Target, a microcin J25-processing protein McjB C-terminal domain-containing protein from Pseudomonadota: MDIERVILAAKLGRARKDAQVDTCSVFAAALYDLLSERGIHRTIVTAVKKGFQAWAHSVIEVEGRYYDSLGEFSAAIYRDRARIHPSVSLDIAYVPDSRDDCYEEEFVEMYNFYLKMLTKAAV

Starting nanobody binder, numbered sequentially along the chain: QLQLVESGGGLVQAGGSLRLSCTASGSTRNMGWFRQGPGKEREFVAYIGWSPDSTYYADSVKGRFTISRDNAKNTLYLQMNSLKSEDTAVYYCAAARPGSANLPVWGKGTRVTVSS

This is the structural model for those sequences.
């Protein structure tokens, strides 16, 4: 499966941006479950920006590559997305996390929406 | 609306220890400690994830500081040992809202002064 193609093809509308900030763990859980159904080894991790600024983000790791609602994620990709000047040090740590909060009642509708759109895009 | 209150700051001599606490008004997930020293920008100190309680530390505090929490008390801790003058700062607790790993909720801070 081309994971980035599936993510980019999913018709998430406004929720794509929400999954970058407010619902990133819920999106990660939906992607985790899609990949599980396909027998793909995956883990949920939290990307933590070292040094400056309070920043953390839920992503899915598959075979040393990372994914979020905008496709593949890396320090280089994040630097470009955030327009961080090349002279600024950027280092990202990946810390193991879980998907347990994605199954709380308040997120069921958003989780189901993400999973539905990802599943449709993966056909 | 989630609220965070830090406590445990104070004056301590270099080489000493302090334990900071951060009490949340409700359930929390991913949390962290940040600090701002005199004339400096706010910087990351320590992070704790959720289930498992995976931890990550800034290089400047690794081996000296320990982040932990007690979910039954909605309380995050920072044990600070072998304190140095460069650890002088206002320390802030930050928390993610459910559904996200981003840390948008912040306390008002607690002051730590390390004297030589």
């Amino acid at each position: 499966m081309d994971i980035e193609r599936v993510i980019l093809a999913a018709k998430l509308g406004r929720a794509r941006k929400d999954a970058q900030v407010d619902t990133c763990s819920v999106f990660a859980a939906a992607l985790y479950d899609l990949l599980s159904e396909r027998g793909i080894h995956r883990t949920i991790v939290t990307a933590v920006k070292k040094g400056f600024q309070a920043w953390a983000h839920s992503v899915i790791e598959v075979e040393g590559r990372y994914y979020d609602s905008l496709g593949e994620f890396s320090a280089a990709i994040y630097r470009d997305r955030a327009r961080i000047h090349p002279s600024v040090s950027l280092d990202i740590a990946y810390v193991p996390d879980s998907r347990d909060d994605c199954y709380e009642e308040e997120f069921v509708e958003m989780y189901n929406f993400y999973l539905k759109m990802l599943t449709k895009a993966a056909v | 609306q989630l609220q965070l209150v830090e406590s445990g700051g104070g004056l301590v001599q270099a080489g000493g220890s302090l334990r900071l606490s951060c009490t949340a008004s409700g359930s929390t997930r991913n949390m962290g400690w940040f600090r701002q020293g005199p004339g400096k920008e706010r910087e990351f100190v320590a992070y704790i994830g959720w289930s498992p309680d995976s931890t990550y530390y800034a290089d400047s505090v690794k081996g000296r500081f320990t982040i932990s929490r007690d979910n039954a008390k909605n309380t995050l801790y920072l044990q600070m040992n072998s304190l140095k003058s460069e650890d002088t700062a206002v320390y802030y607790c930050a928390a993610a809202r459910p559904g996200s790993a981003n840390l948008p909720v912040w306390g008002k801070g607690t002051r730590v002064t390390v004297s030589s």

Every structure and binding effect here is computed, and none is measured.

## Design 1: S54G

With S54G, recognition of the target is predicted to stay about the same. Binder S54 rests against target P96 and hydrogen-bonds to its backbone, while glycine only grazes target V95 and P96. The serine's contacts seem dispensable. The starting design remains the parent.

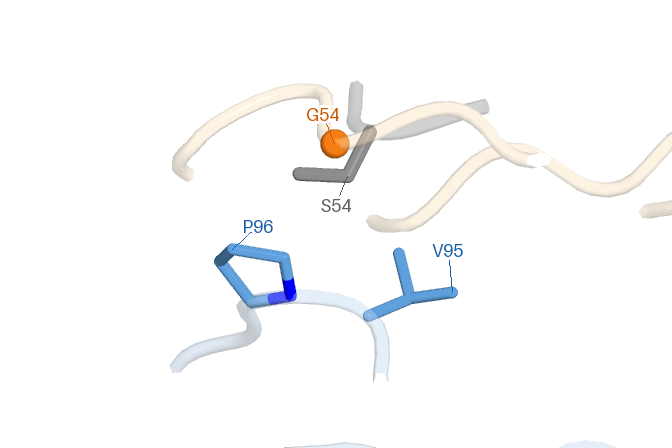
S54G beside target V95 and P96, with the old side chain gray, the new one orange and target residues blue. Dashes in these pictures mark polar contacts in a single prediction; some don't hold up in repeat predictions, and the text doesn't count them.

## Design 2: S100R

The S100R variant is predicted to perform worse than the parent. Binder S100 hydrogen-bonds to the backbone of target V21 and lies against target D22. With arginine, no reliable complex emerges, perhaps because the long side chain does not fit.

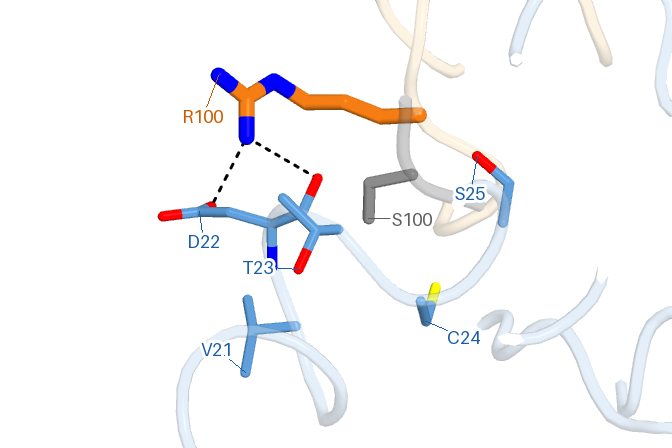
S100R beside target V21, D22 and S25.

## Design 3: W50L

With W50L, predicted binding stays put. Binder position 50 shifts its backbone hydrogen bond from target S98 to D97, and leucine meets target D101. Binder R29 and N30 gain hydrogen bonds while binder S51 and S54 lose contacts, apparently an even trade. The parent stands.

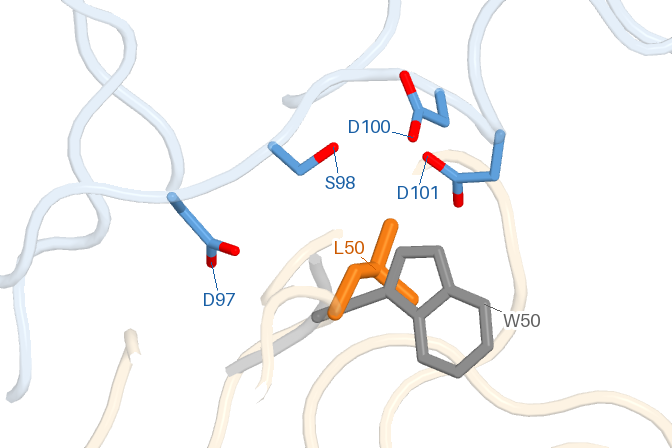
W50L near target D97, S98 and D101.

## Design 4: Y47G

Y47G is expected to make the nanobody bind worse. The tyrosine covers T46, V48 and V95 on the target's strands. Glycine has no side chain to cover this largely nonpolar patch, which may be why the binder can no longer be placed with confidence.

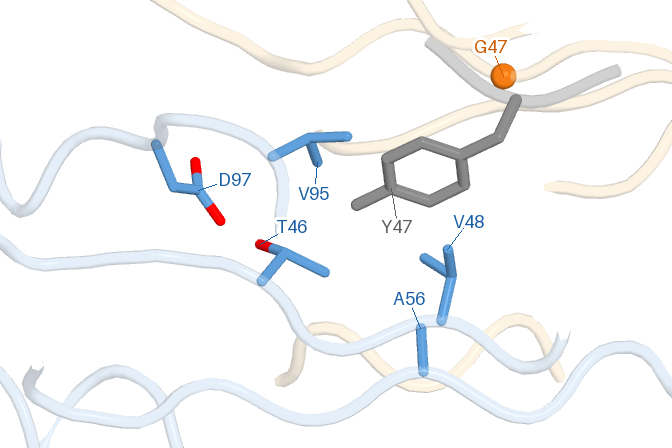
Y47G facing target T46, V48 and V95.

## Design 5: W50R

Should W50R be made, predicted recognition improves. Tryptophan's backbone hydrogen bond to target S98 gives way to arginine's packing and salt bridge with target D101. Positive charge plausibly suits this acidic stretch, although binder S51 and S54 again lose contacts. This design becomes the parent.

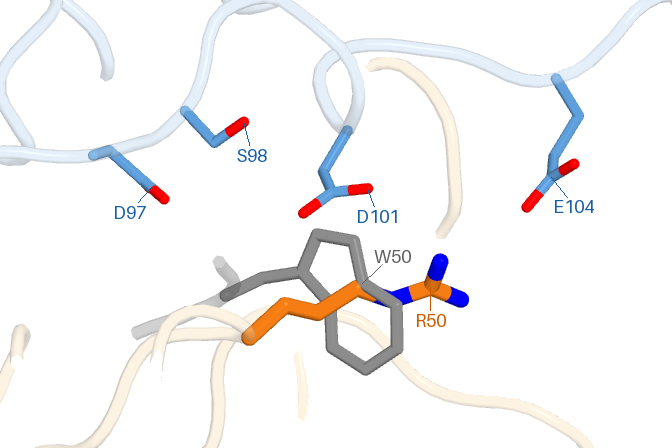
W50R near target S98 and D101.

## Design 6: N102I

The N102I variant performs worse than the parent in the prediction. Either residue touches target V21 and pairs backbone to backbone with target A56, so local contacts do not explain the drop. Farther off, binder R29 loses packing against target D101, and binder Y47 loses a hydrogen bond to target D97.

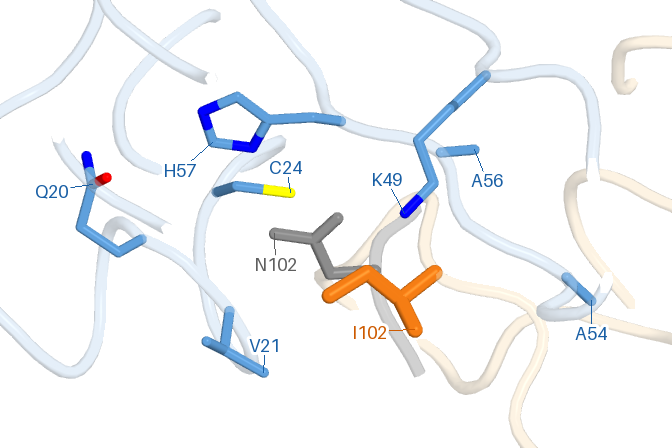
N102I beside target V21 and A56.

## Design 7: A96S, A101S, P104S

With A96S, A101S and P104S together, predicted binding goes up sharply. Binder A101 lies against target A56 and H57, whereas serine lies against target H57 and S58 and hydrogen-bonds to the latter. Binder positions 96 and 104 make no lasting target contact before or after.

Elsewhere, binder R50 gains a salt bridge with target D100, and binder S51 and G99 gain backbone hydrogen bonds, while binder Y47 loses its bond to target D97. The hydroxyl at binder position 101 is a plausible contributor, but the swaps are not separated here. All three enter the parent.

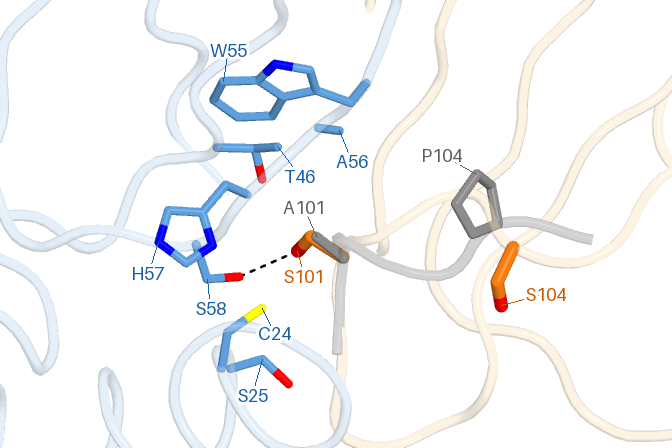
A101S and P104S with target A56, H57 and S58.

## Design 8: G99F

G99F makes the modelled nanobody bind far worse. Binder G99 hydrogen-bonds to the backbones of target C24 and S25. Phenylalanine reaches target V26 and F107 but gives up the bond to target C24, and binder R29 and R50 lose contacts with target D101. The ring probably disturbs a close backbone fit against the helix.

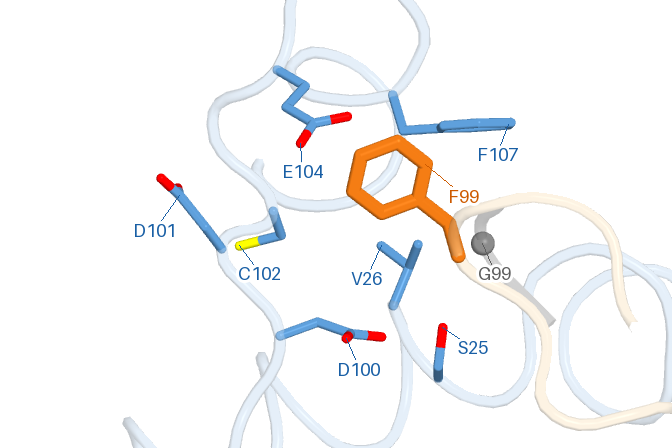
G99F among target S25, V26 and F107.

## Design 9: R50F

With R50F, recognition is expected to continue about unaltered. Phenylalanine keeps the backbone hydrogen bond to target D97 but loses the salt bridges to target D100 and D101. Binder R29 moves from target D101 to D100. The charge at binder position 50 thus appears dispensable in this background, though the parent keeps R50.

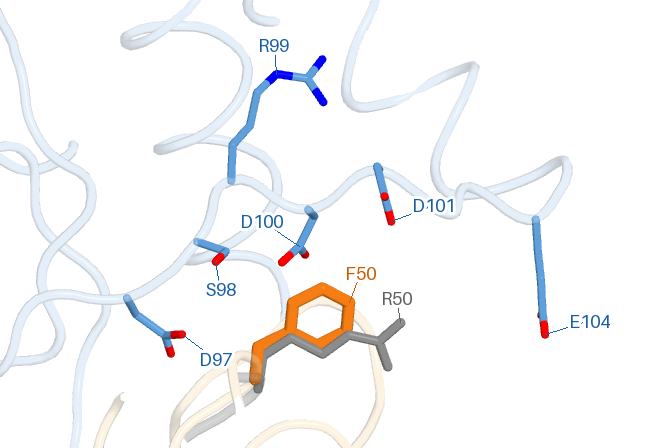
R50F near target D97, D100 and D101.

## Design 10: G49R

The G49R variant is predicted to perform far worse than the parent. Glycine only brushes target D97, while arginine presses against target P96, D97 and S98. Neighboring binder R50 loses its bonds to target D97 and D100, and binder Y47 its hydrogen bond to target T46. The added bulk seems to displace useful contacts.

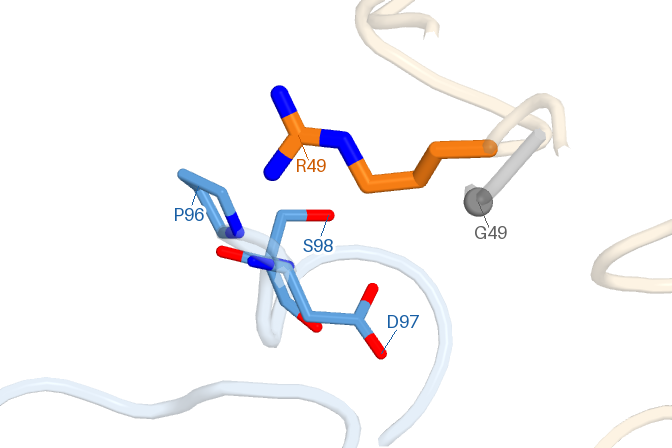
G49R beside target P96, D97 and S98.

## Design 11: Y47H

With Y47H, computed binding goes up. Histidine stays against target V48 but gives up tyrosine's packing and hydrogen bond with target T46. Around target S25, binder R29 and S101 gain hydrogen bonds as binder G99 and S100 shed some. A smaller ring may let the interface settle while preserving cover that glycine cannot supply. H47 is carried forward.

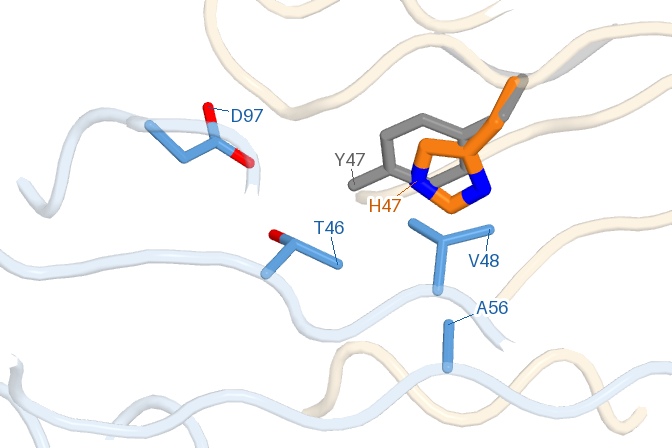
Y47H facing target T46 and V48.

## Design 12: S101G

S101G is predicted to make the nanobody bind worse. Serine's hydrogen bonds to target S25 and S58 disappear, along with its contact with target H57, and glycine bonds to the backbone of target V21 instead. This supports a role for the small polar side chain, though added loop flexibility could also matter.

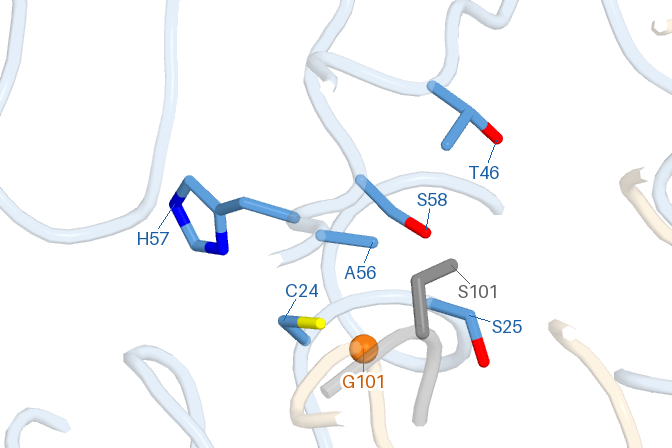
S101G near target S25, H57 and S58.

## Design 13: R29S

Should R29S be made, predicted recognition deteriorates. Binder R29 forms salt bridges with target D97 and D101 and hydrogen-bonds to target S25 and the S98 backbone. Serine merely skims target D100, and binder R50 trades its salt bridges for one with target D97. Serine likely lacks the reach and charge to hold this network.

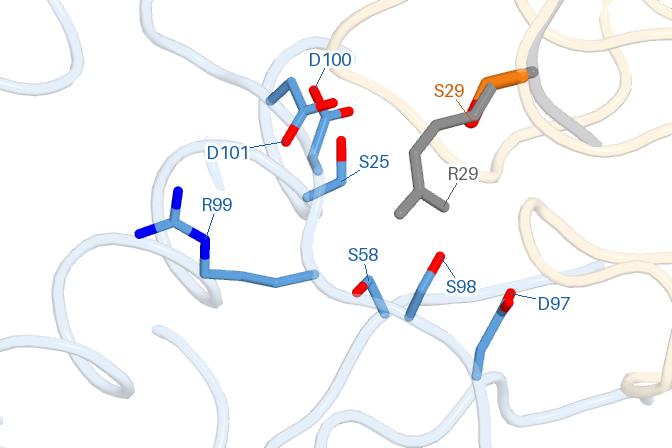
R29S near target S25, D97, D100 and D101.

## Design 14: R29Y, G99S, S101K

The variant with R29Y, G99S and S101K is expected to perform far worse than the parent. The original residues engage the target's acidic stretch, its C24–S25 backbone and its S58, respectively. The new complex is too uncertain to read contacts from, and no single swap can take the blame.

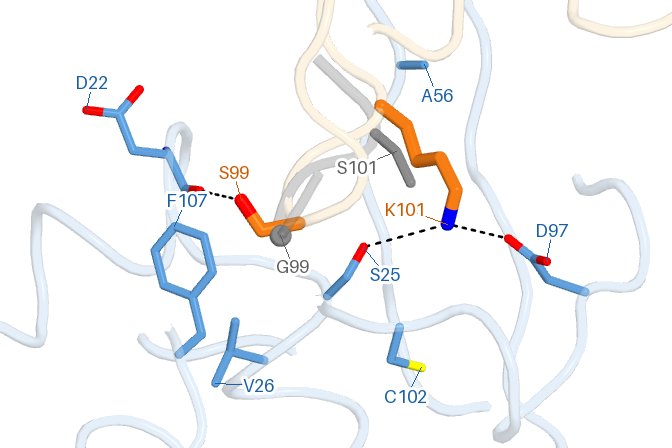
G99S and S101K with target D22, S25 and A56.

## Design 15: R29K

With R29K, predicted binding goes down steeply. Lysine still touches target S25 and D101 and pairs with target D97, but loses arginine's hydrogen bonds and the salt bridge to target D101. Binder R50 also loses its salt bridges. Charge alone seems insufficient, perhaps because arginine's flat guanidinium group can bond in several directions at once.

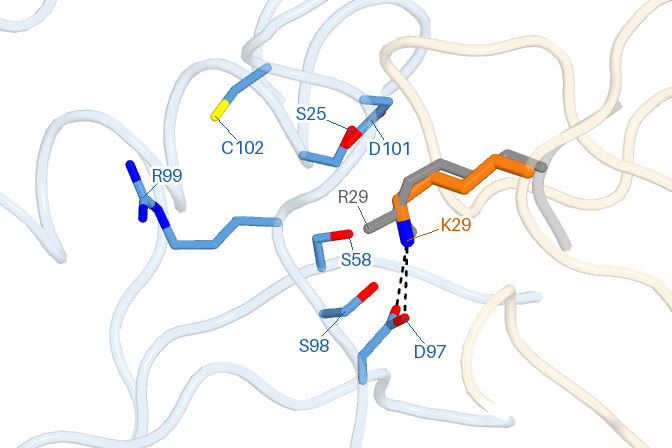
R29K among target S25, D97, S98 and D101.

## Design 16: S101L

S101L makes the nanobody bind far worse in the prediction. Leucine touches target C24, T46, A56, H57 and S58, yet forfeits serine's hydrogen bonds. Binder N30, R50 and Y56 also lose contacts, suggesting that a bulky nonpolar group here unsettles the wider interface.

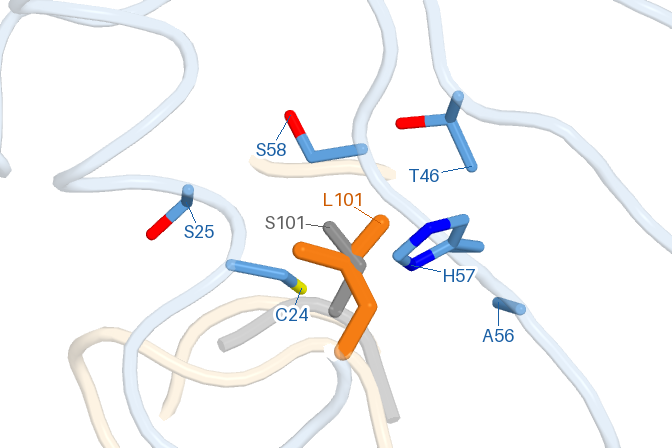
S101L among target C24, T46, A56, H57 and S58.

## Design 17: N102R

With N102R, recognition is expected to deteriorate. Arginine rests on target V21 just as asparagine does, leaving no local explanation. As with isoleucine, the losses lie elsewhere: binder R29 and Y56 lose hydrogen bonds to target S25 and K50, respectively, and binder R50 its salt bridge to target D101.

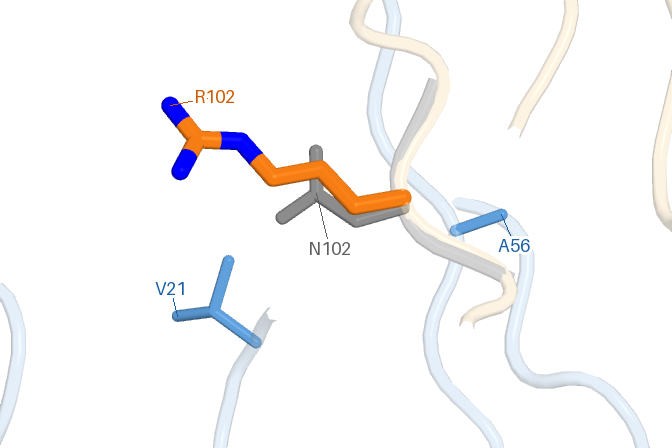
N102R beside target V21 and A56.

## Design 18: G49R, R50N, S51G

The variant with G49R, R50N and S51G is predicted to perform far worse than the parent. Binder R49 forms salt bridges with target D97 and D101, but binder N50 hardly reaches the target, and binder G51 lacks the former backbone bond to target D97. Moving the arginine apparently does not compensate, consistent with G49R alone, though the other swaps may contribute.

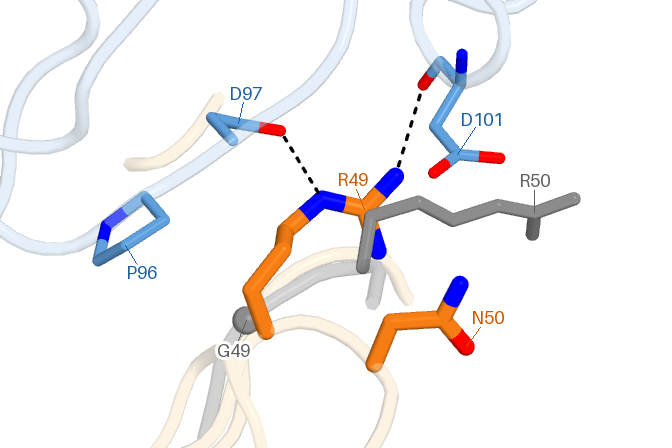
G49R and R50N near target P96, D97 and D101, with the old binder laid onto the new pose.

## Design 19: R29Y

With R29Y, modelled binding drops sharply. Tyrosine lies against target S25 and C102 but makes none of arginine's salt bridges or hydrogen bonds. Aromatic packing seems a poor substitute beside the target's aspartates.

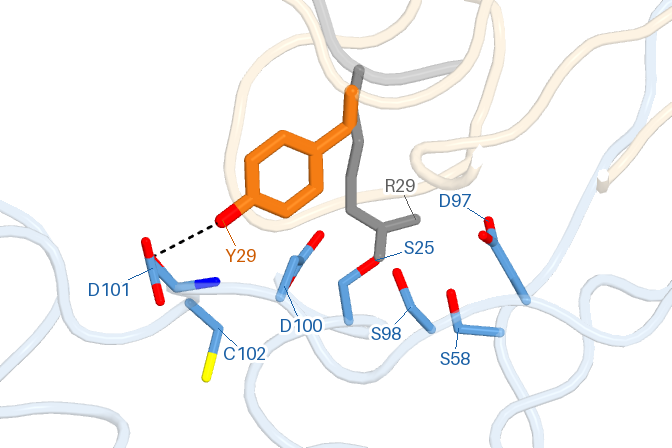
R29Y near target S25, D97, D101 and C102.

## What the predictions favor

Design 11 is the best overall, carrying Y47H, W50R, A96S, A101S and P104S. It is predicted to bind far better than the start, with a confidently modelled interface.

Final sequence: QLQLVESGGGLVQAGGSLRLSCTASGSTRNMGWFRQGPGKEREFVAHIGRSPDSTYYADSVKGRFTISRDNAKNTLYLQMNSLKSEDTAVYYCAASRPGSSNLSVWGKGTRVTVSS

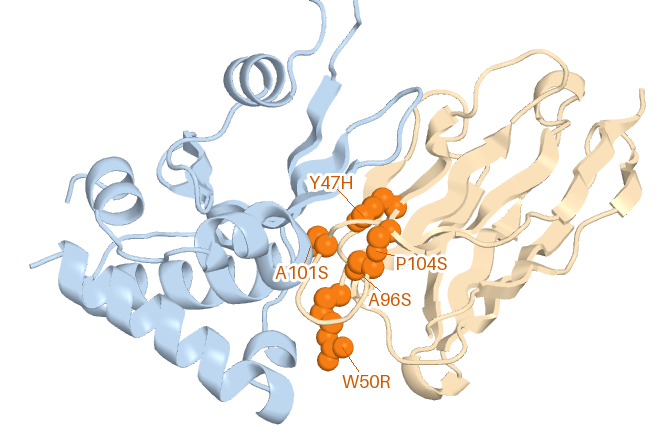
The final complex, with the target pale blue, the binder pale orange and side chains that differ from the start as orange spheres.

The predictions favor arginine at binder position 29, linking target S25 to the acidic D97 and D101. Serine, lysine and tyrosine all fall short. Arginine also suits binder position 50, although phenylalanine does about as well in a later parent.

Near target V21–S25 and S58, they favor small binder residues: G99 for backbone pairing, and S100 and S101 for hydrogen bonds. Binder N102 is preferred to isoleucine or arginine. Over target V48, binder position 47 does best with histidine, then tyrosine. Binder F34, F44, Y56, P98 and W106 supply further packing but are untested.

The changes to avoid are large side chains at binder positions 49 and 99–101, even when they touch more of the target, and glycine at binder positions 47 or 101.